Engineer: The feature that stands out on this target is a tryptophan in a surface loop, with an aspartate just before it and a proline just after. The target is an HNH domain-containing protein, and the binder is an 80-residue minibinder. These are the two starting sequences.

Target sequence: MLGGASQPLDVGRTRRYFTKTQRLALARLQGGCTADGCDWPPSMCHAHHRTPWHAGGKTDLDQGYLLCPRHHARAHDPAYETTYHHHRITFARTRPMRT

Starting binder sequence: SRILEEILRAVEEAESIEEAREKVSKIVREHLPEEEAREVIMFLKSAKENVMENLEDEDEEQRLKQFKRLVKYYMKEFLQ

Predicted structure:
């Protein structure tokens, strides 16, 4: 964990949402939606916090993952478990979708 | 498809994000299986969150324009 090492664009707990400059940096670093197999362009993605703001997440570049709105919704869906890799996010179902 | 054309028209004509969400939700509930309609409705919510967060420093016109872009892109892919 690099919690003590700040980067020039990191804003920590001073802002909840990623700044425009941070989103541009994420776009350059990640190229678009980081969900495995997704090709949505960065201009159509949300900058998603790996550690939720509610749980103390910092608005730092290493916490941001671009997700298109479909996969952003999935990341908040309790039916899925989200796994973070260095460059990608994967989802696995955690419970039945049908009764 | 006819459903896609109806959705794209509703999105283009909408004057607010909420109007677009309401019109598209109505169309998909009327024409798609419940599971597919629910998926579209969840996308619309997420797309609204996207523009509200990413474009918080822009005006409502810019947020609406981007919302429409997101919905059109998604629906073309979803309903091919």
């Amino acid at each position: 964990m690099l919690g003590g090492a700040s980067q020039p664009l990191d804003v920590g707990r001073t802002r909840r949402y990623f700044t425009k400059t941070q989103r541009l940096a994420l776009a350059r670093l990640q190229g678009g939606c980081t969900a495995d197999g997704c090709d949505w362009p960065p201009s159509m993605c949300h900058a998603h916090h790996r550690t939720p703001w509610h749980a103390g997440g910092k608005t730092d570049l290493d916490q941001g993952y671009l997700l298109c709105p479909r996969h952003h919704a999935r990341a908040h869906d309790p039916a899925y478990e989200t796994t973070y890799h260095h460059h990608r996010i994967t989802f696995a179902r955690t419970r039945p979708m049908r009764t | 498809s006819r459903i896609l054309e109806e959705i794209l028209r509703a999105v283009e004509e909408a004057e607010s994000i909420e109007e677009a969400r309401e019109k598209v939700s109505k169309i998909v509930r009327e024409h798609l299986p419940e599971e597919e309609a629910r998926e579209v409705i969840m996308f619309l919510k997420s797309a609204k969150e996207n523009v509200m967060e990413n474009l918080e420093d822009e005006d409502e016109e810019q947020r609406l324009k981007q919302f429409k872009r997101l919905v059109k892109y998604y629906m073309k892919e979803f309903l091919q």

How does the starting design meet that tryptophan?

Analyst: With two helices. The tryptophan is the target's Trp40, and the binder's Phe43, on helix 3, packs against it along with the target's Pro69 and Arg70. From helix 4, binder residues Tyr73 and Tyr74 also lie against Trp40, while Leu70 packs on the target's Met44 and Pro69. Further along helix 3, Ser46, Asn50, Glu53 and Asn54 reach polar groups around the target's His46, Cys45 and Arg23. All of this is modelled: a structure prediction model judges each interface, and no binding has been measured in the lab.

Engineer: The first design carries Glu56Pro/Phe78Met. Position 56 is in the loop between those helices, and position 78 is near the end of helix 4. What happens?

Analyst: It scores above the starting design, so it becomes the current lead. The contacts don't say why. Glu56 only grazes the target's Tyr17, and Pro56 makes no lasting contact. Position 78 touches nothing consistently, before or after. Leu70 even loses its packing on the target's Pro69. Because the two substitutions arrive together, neither can be credited alone.

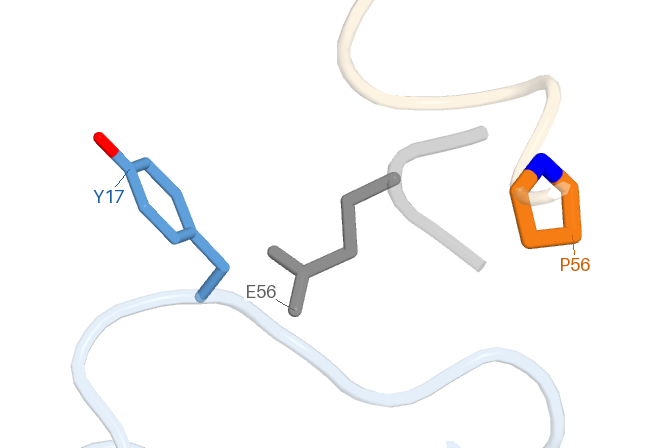
Glu56Pro in close-up, with the old side chain in gray, the new one in orange and the target's Tyr17 in blue. Here and below, any dashes link polar atoms that lie close in one sampled model; the description keeps to bonds found in a majority of the models.

Engineer: Next is Tyr74Leu, on helix 4. Does leucine serve there?

Analyst: Predicted binding is far weaker, and the current lead stays. Tyr74 packs on the target's Trp40 and Arg70. With Leu74, the model can't place the binder dependably, so there are no new contacts to trust. The likely reason is the loss of an aromatic ring that suits both the flat tryptophan and the positively charged arginine.

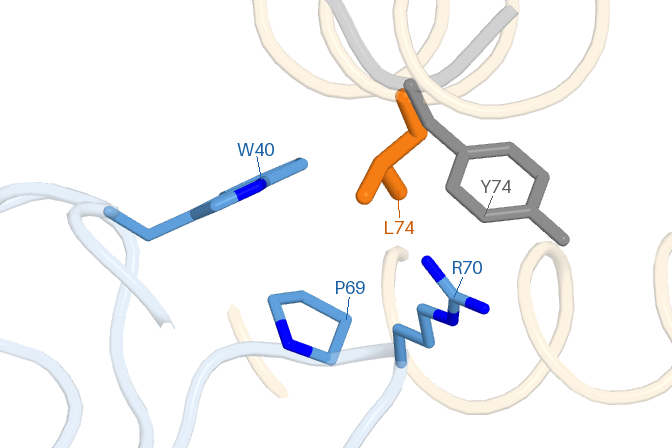
Tyr74Leu, with the variant laid onto the earlier design's pose, beside the target's Trp40, Pro69 and Arg70.

Engineer: What about Leu70Tyr, one helical turn earlier?

Analyst: This substitution is computed to be strongly unfavorable, and the current lead is unchanged. Leu70 packs on the target's Met44. For Tyr70, the model again gives no pose worth relying on. Tyrosine is larger and carries a polar hydroxyl, so it may simply be too big for a spot that leucine fills.

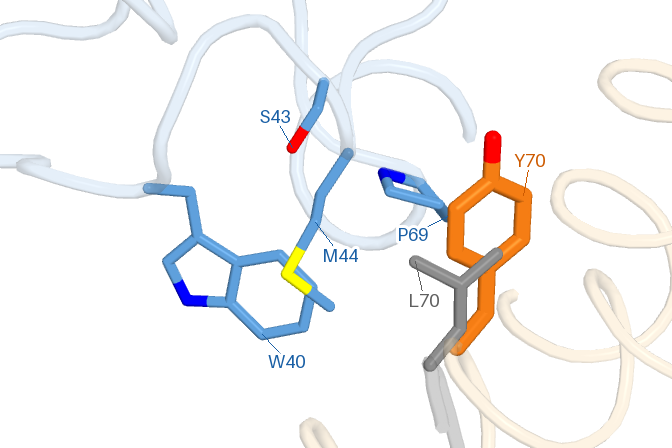
Leu70Tyr near the target's Trp40, Ser43, Met44 and Pro69.

Engineer: Then Glu49Thr, on helix 3?

Analyst: Predicted affinity falls, so the design is set aside. The contacts don't explain it. Glu49 only brushes the target's His46 and His72, whereas Thr49 packs on His46. Nearby, binder residue Ser46 gains packing on the target's Ala73, and Met42 loses its own. Threonine is shorter than glutamate and has no charge, but which difference matters, if either, is unclear.

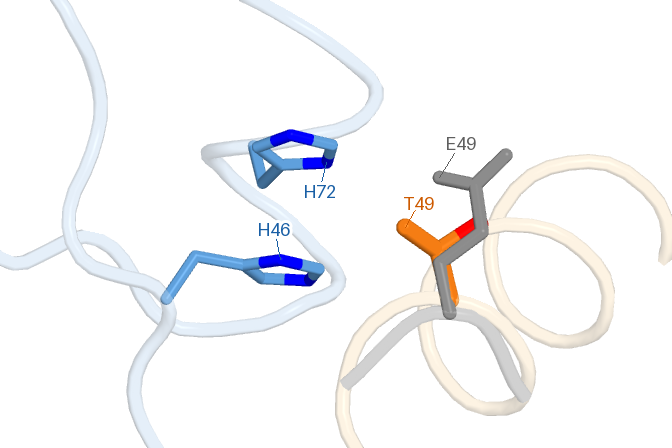
Glu49Thr near the target's His46 and His72.

Engineer: The following design has Gln66Pro, on helix 4. What does proline do there?

Analyst: It is expected to help, and the design becomes the current lead. Again the interface offers no clear reason. In the previous lead, Gln66 barely meets the target's Ser43, and Pro66 has no consistent contact at all. The prediction favors the change without showing where the benefit comes from.

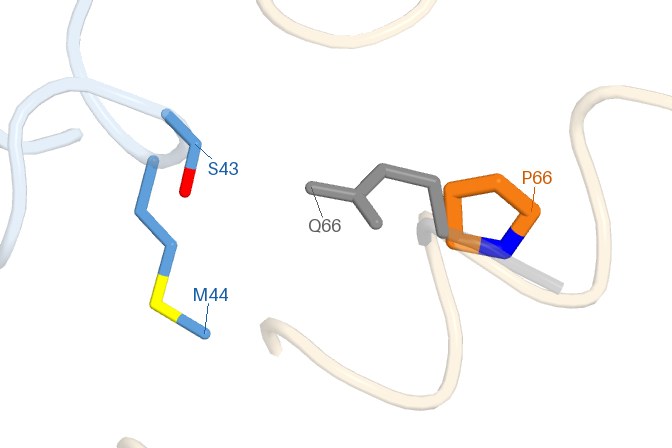
Gln66Pro near the target's Ser43 and Met44.

Engineer: Now a pair, Phe43Gln/Glu77Asp, with one substitution on each helix.

Analyst: The pair scores far below the current lead, which stays in place. Phe43 packs on the target's Trp40, Pro69 and Arg70. Glu77 hydrogen-bonds to Trp40, although its negative charge sits close to that of the target's Asp39. Neither Gln43 nor Asp77 gets a trustworthy pose. Swapping a large aromatic side chain for a polar one is a plausible cause, but this design can't separate the two substitutions.

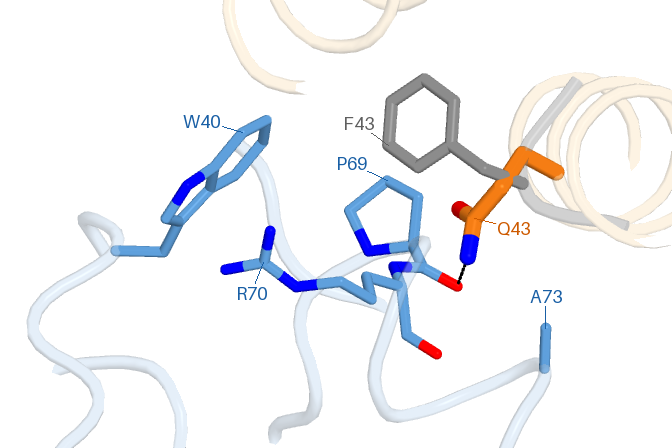
Phe43Gln near the target's Trp40, Pro69, Arg70 and Ala73.

Engineer: Tyr73Arg puts a positive charge on helix 4. How does it fare?

Analyst: Predicted binding is far stronger, and this design becomes the current lead. Tyr73 packs on the target's Trp40 and Met44. Arg73 gives up Met44 but keeps Trp40, and it adds a salt bridge with the target's Asp39. A positive charge beside that aspartate probably accounts for part of the gain. Other contacts shift too: binder residue Glu39 forms a salt bridge with the target's Arg93, while Glu53 packs on His46 and its side chain hydrogen-bonds to the backbone of Ala47.

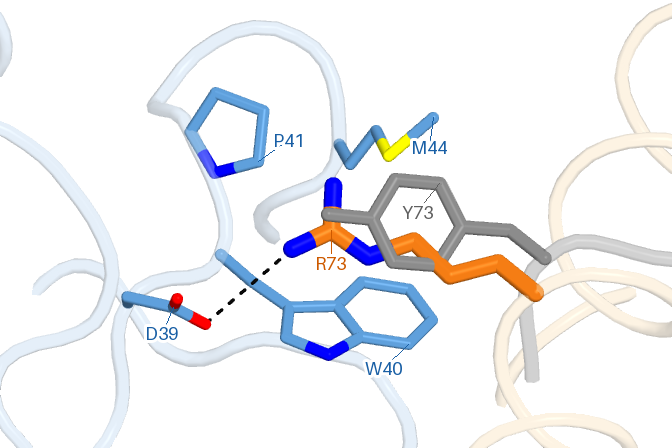
Tyr73Arg near the target's Asp39, Trp40, Pro41 and Met44.

Engineer: Asn54Arg, toward the end of helix 3, also adds a positive charge. Does it change the picture?

Analyst: Hardly: the design scores level with the current lead, which is kept. Asn54 hydrogen-bonds to the target's Arg23 and, through its side chain, to the backbone of Cys45. Arg54 instead sits near Arg23 with the same charge, but it packs on the target's Ser43 and hydrogen-bonds to that residue's backbone. The Glu39 salt bridge with Arg93 disappears. The new contacts with Ser43 may offset the losses.

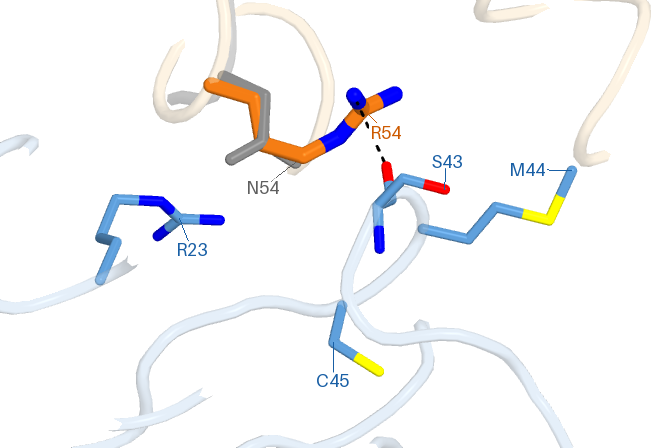
Asn54Arg near the target's Arg23, Ser43, Met44 and Cys45.

Engineer: Glu35Met removes a negative charge near the start of helix 3. What is the result?

Analyst: No real change in predicted affinity, and the current lead stands. Glu35 forms a salt bridge with the target's Arg93, which Met35 only skims. At the same time, binder residue Arg38 no longer crowds Arg93 with a like charge. That relief may balance the lost salt bridge.

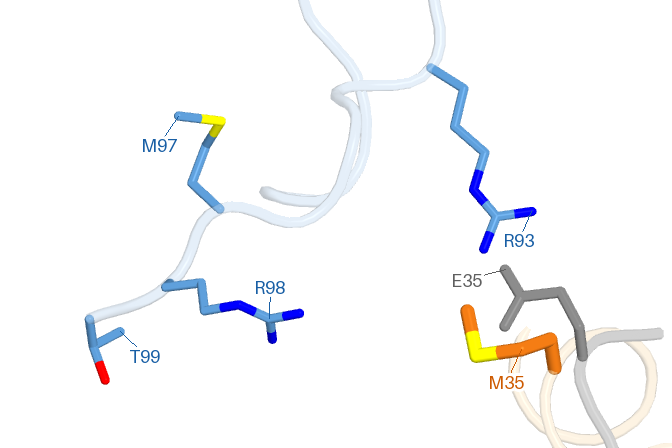
Glu35Met near the target's Arg93, Met97, Arg98 and Thr99.

Engineer: And Glu53Lys, which reverses a charge on helix 3?

Analyst: It comes out even with the current lead, so nothing is carried forward. That is surprising, given what Glu53 does: it packs on the target's Arg23 and His46, pairs with Arg23 in a salt bridge, and hydrogen-bonds to His46 and the backbone of Ala47. Lys53 merely touches His46. Elsewhere, Asn50 gains a side-chain hydrogen bond to the backbone of Cys45 and Leu70 gains packing on Trp40, while Ser46 loses Ala73. The tie suggests that Glu53's many contacts add little to the prediction.

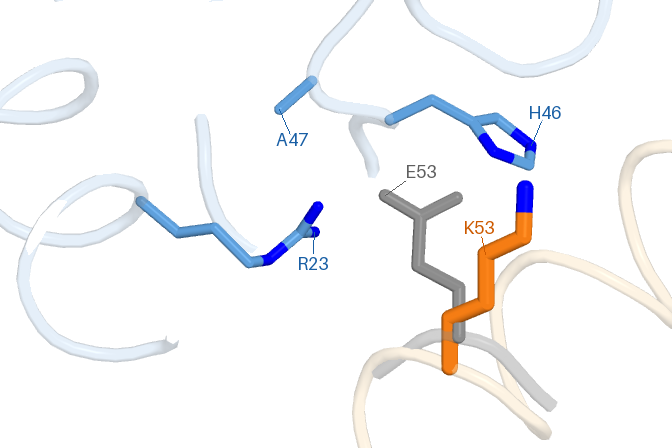
Glu53Lys near the target's Arg23, His46 and Ala47.

Engineer: Next come two together on helix 3, Ser46Met/Glu53Gln.

Analyst: Predicted binding is weaker, and the current lead remains. Ser46 hydrogen-bonds to the target's His46 and His72 and to the backbone of Pro69, and its own backbone also bonds to His46. It packs on Pro69 and Ala73 as well. Met46 packs on Pro69, His72 and Ala73 but loses all those hydrogen bonds. Gln53 keeps the packing on Arg23 and His46 and the bond to Ala47's backbone, but not the salt bridge or the bond to His46. Since Glu53Lys alone is neutral, suspicion falls on Met46, whose side chain can't replace serine's hydrogen bonds. Still, the pair isn't separated.

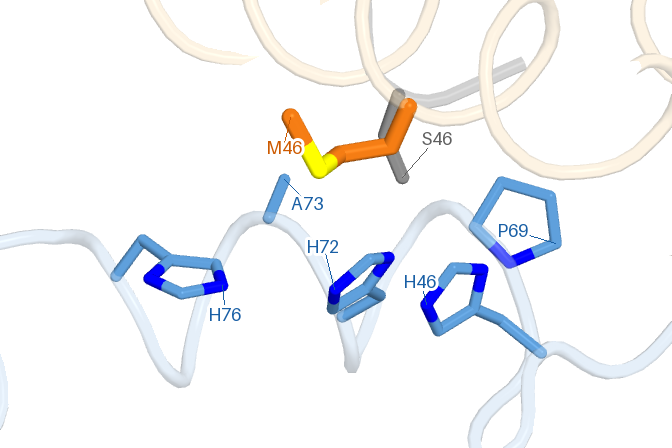
Ser46Met near the target's His46, Pro69, His72, Ala73 and His76.

Engineer: Another pair spans both helices: Arg38Asn/Leu70Asp.

Analyst: It is computed to be strongly unfavorable, so the current lead holds. Arg38 has a salt bridge with the target's Asp77 and a like charge near Arg93; Asn38 has no reliable contact. Leu70 packs on Met44 and Pro69, whereas Asp70 lies against Trp40 and Met44. Binder residue Glu39 also loses its links to the target's Tyr80 and Arg93. A charged aspartate against greasy Met44 looks like a poor match, though the loss of Arg38 may contribute.

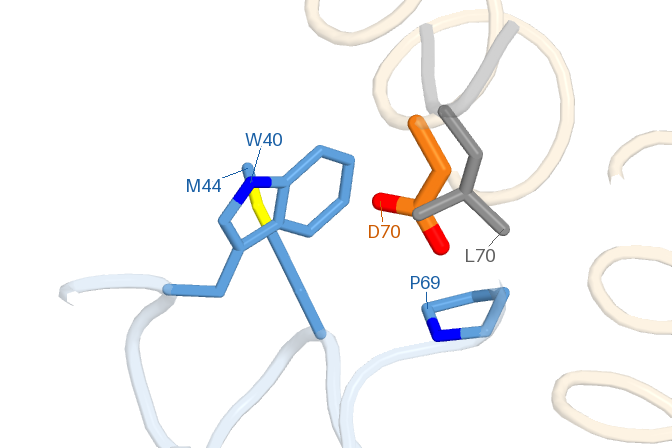
Leu70Asp near the target's Trp40, Met44 and Pro69.

Engineer: Arg73Val returns to position 73. What does valine do?

Analyst: It is expected to hurt, and Arg73 stays in the current lead. Val73 still packs on Trp40 but can't form the salt bridge with Asp39, and Glu39 loses its salt bridge with Arg93. This fits the idea that the positive charge at position 73 matters, beyond simply covering the tryptophan.

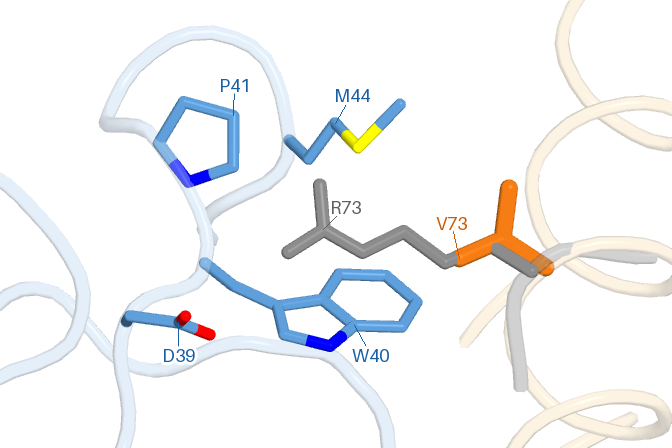
Arg73Val near the target's Asp39, Trp40, Pro41 and Met44.

Engineer: Glu49Gln keeps nearly the same shape but drops the charge. Does that matter?

Analyst: Apparently not: the score is about equal, and the current lead stays. Glutamate and glutamine both just graze the target's His46 and His72. Glu53 loses its contacts with His46 and Ala47's backbone, at no visible cost. Charge at position 49 therefore seems unimportant, which leaves threonine's shorter side chain as a possible, unproven reason for the earlier drop.

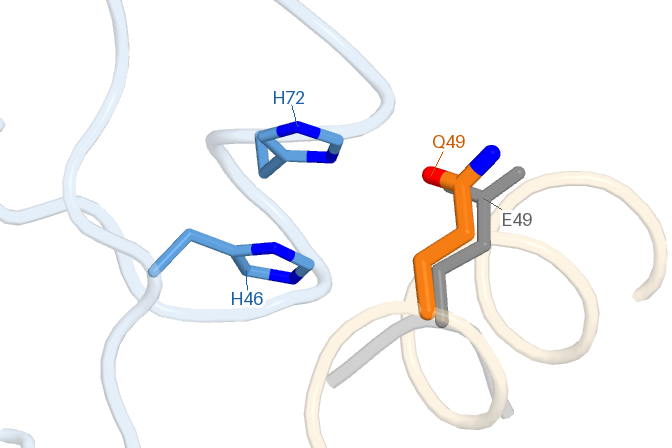
Glu49Gln near the target's His46 and His72.

Engineer: Phe43Ile tests position 43 by itself. Is a greasy side chain enough?

Analyst: No, predicted affinity falls a long way, and the current lead is kept. Ile43 still packs on Pro69 and Arg70 but loses Trp40. Glu39 gains a salt bridge with Arg70, yet its hydrogen bond to Tyr80 and Glu35's salt bridge with Arg93 are gone. Isoleucine is smaller and has no aromatic ring, which probably explains the lost hold on the tryptophan.

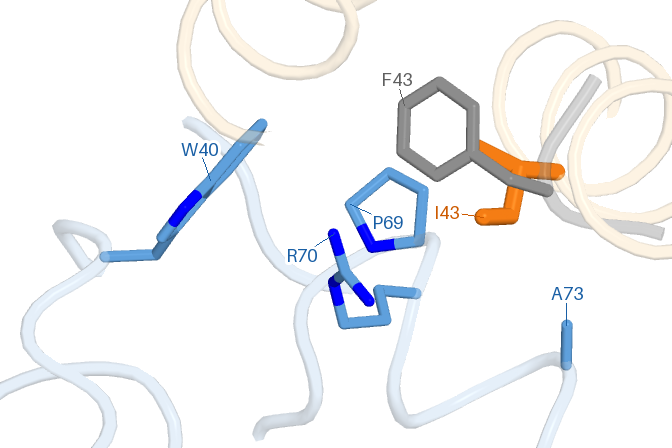
Phe43Ile near the target's Trp40, Pro69, Arg70 and Ala73.

Engineer: Glu35Tyr puts an aromatic residue near Arg93. What follows?

Analyst: Predicted binding is essentially unchanged, so the current lead stays. Tyr35 replaces the salt bridge with packing on Arg93 and hydrogen bonds to Arg93 and Tyr80. Arg38 moves out of Arg93's way, but Glu39 loses its salt bridge there and Ser46 its packing on Ala73. Gains and losses seem to cancel.

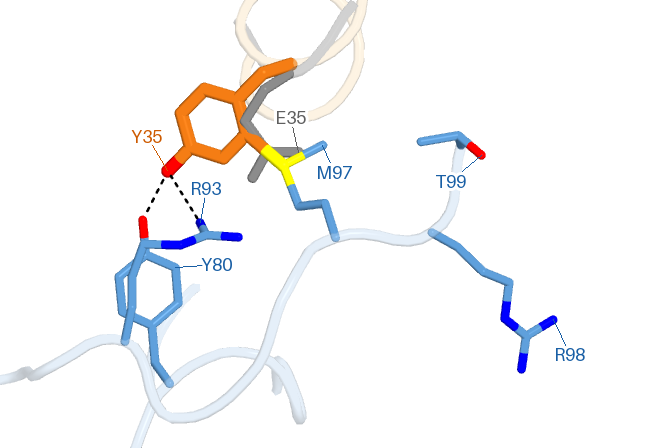
Glu35Tyr near the target's Tyr80, Arg93, Met97, Arg98 and Thr99.

Engineer: And Tyr74Phe/Glu77Met, both on helix 4?

Analyst: This pair matches the current lead without passing it, so it isn't adopted. Phe74 packs on Trp40 and Arg70 just as Tyr74 does. Met77 packs on Arg70, giving up Glu77's contacts with Trp40 along with its like charge near Asp39. Glu39 trades Tyr80 and Arg93 for salt bridges with Arg70 and Arg74. The ring at position 74 appears to matter more than its hydroxyl, provided Met77 isn't masking a loss.

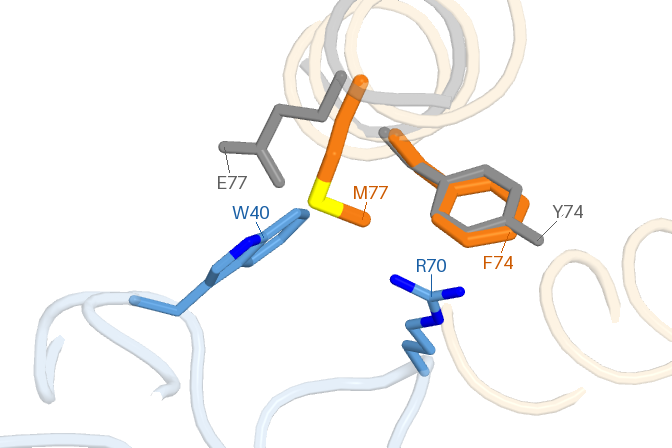
Tyr74Phe/Glu77Met near the target's Trp40 and Arg70.

Engineer: Which design leads overall, then?

Analyst: The one that carries Glu56Pro/Phe78Met, Gln66Pro and Tyr73Arg. It is predicted to bind far better than the starting design.

Final binder sequence: SRILEEILRAVEEAESIEEAREKVSKIVREHLPEEEAREVIMFLKSAKENVMENLPDEDEEQRLKPFKRLVKRYMKEMLQ

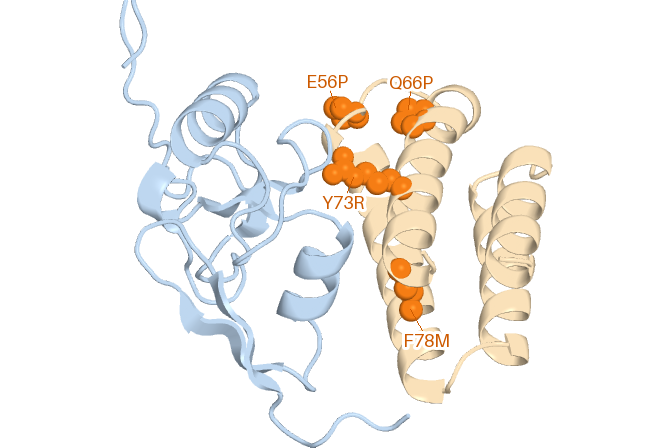
The whole final complex, with the target in pale blue, the binder in pale orange and the side chains that differ from the start shown as orange spheres.

Engineer: So what does this target want from a binder?

Analyst: Above all, the predictions favor aromatic cover for Trp40. Position 43 wants phenylalanine, since isoleucine alone costs a great deal. Position 74 wants an aromatic ring: leucine fails, while phenylalanine holds level when paired with Met77. Position 73 wants arginine, which can touch Trp40 and pair with Asp39; tyrosine and valine both score lower.

Beside Met44 and Pro69, position 70 favors leucine. Tyrosine is heavily penalized, and so is aspartate, though only alongside Arg38Asn. Serine at position 46 looks worth keeping for its hydrogen bonds around His46, His72 and Pro69, but methionine is seen only together with Glu53Gln.

Positions 35, 53 and 54 tolerate the single changes seen here, even when salt bridges or hydrogen bonds vanish, so a long list of contacts doesn't guarantee a better prediction. Position 49 accepts glutamine but not threonine. The prolines at 56 and 66 accompany gains that the contacts don't explain, and the first can't be separated from Phe78Met. What the predictions advise against is trading the aromatics at 43 and 74 for aliphatic side chains, or putting bulk, and probably charge, where Leu70 sits.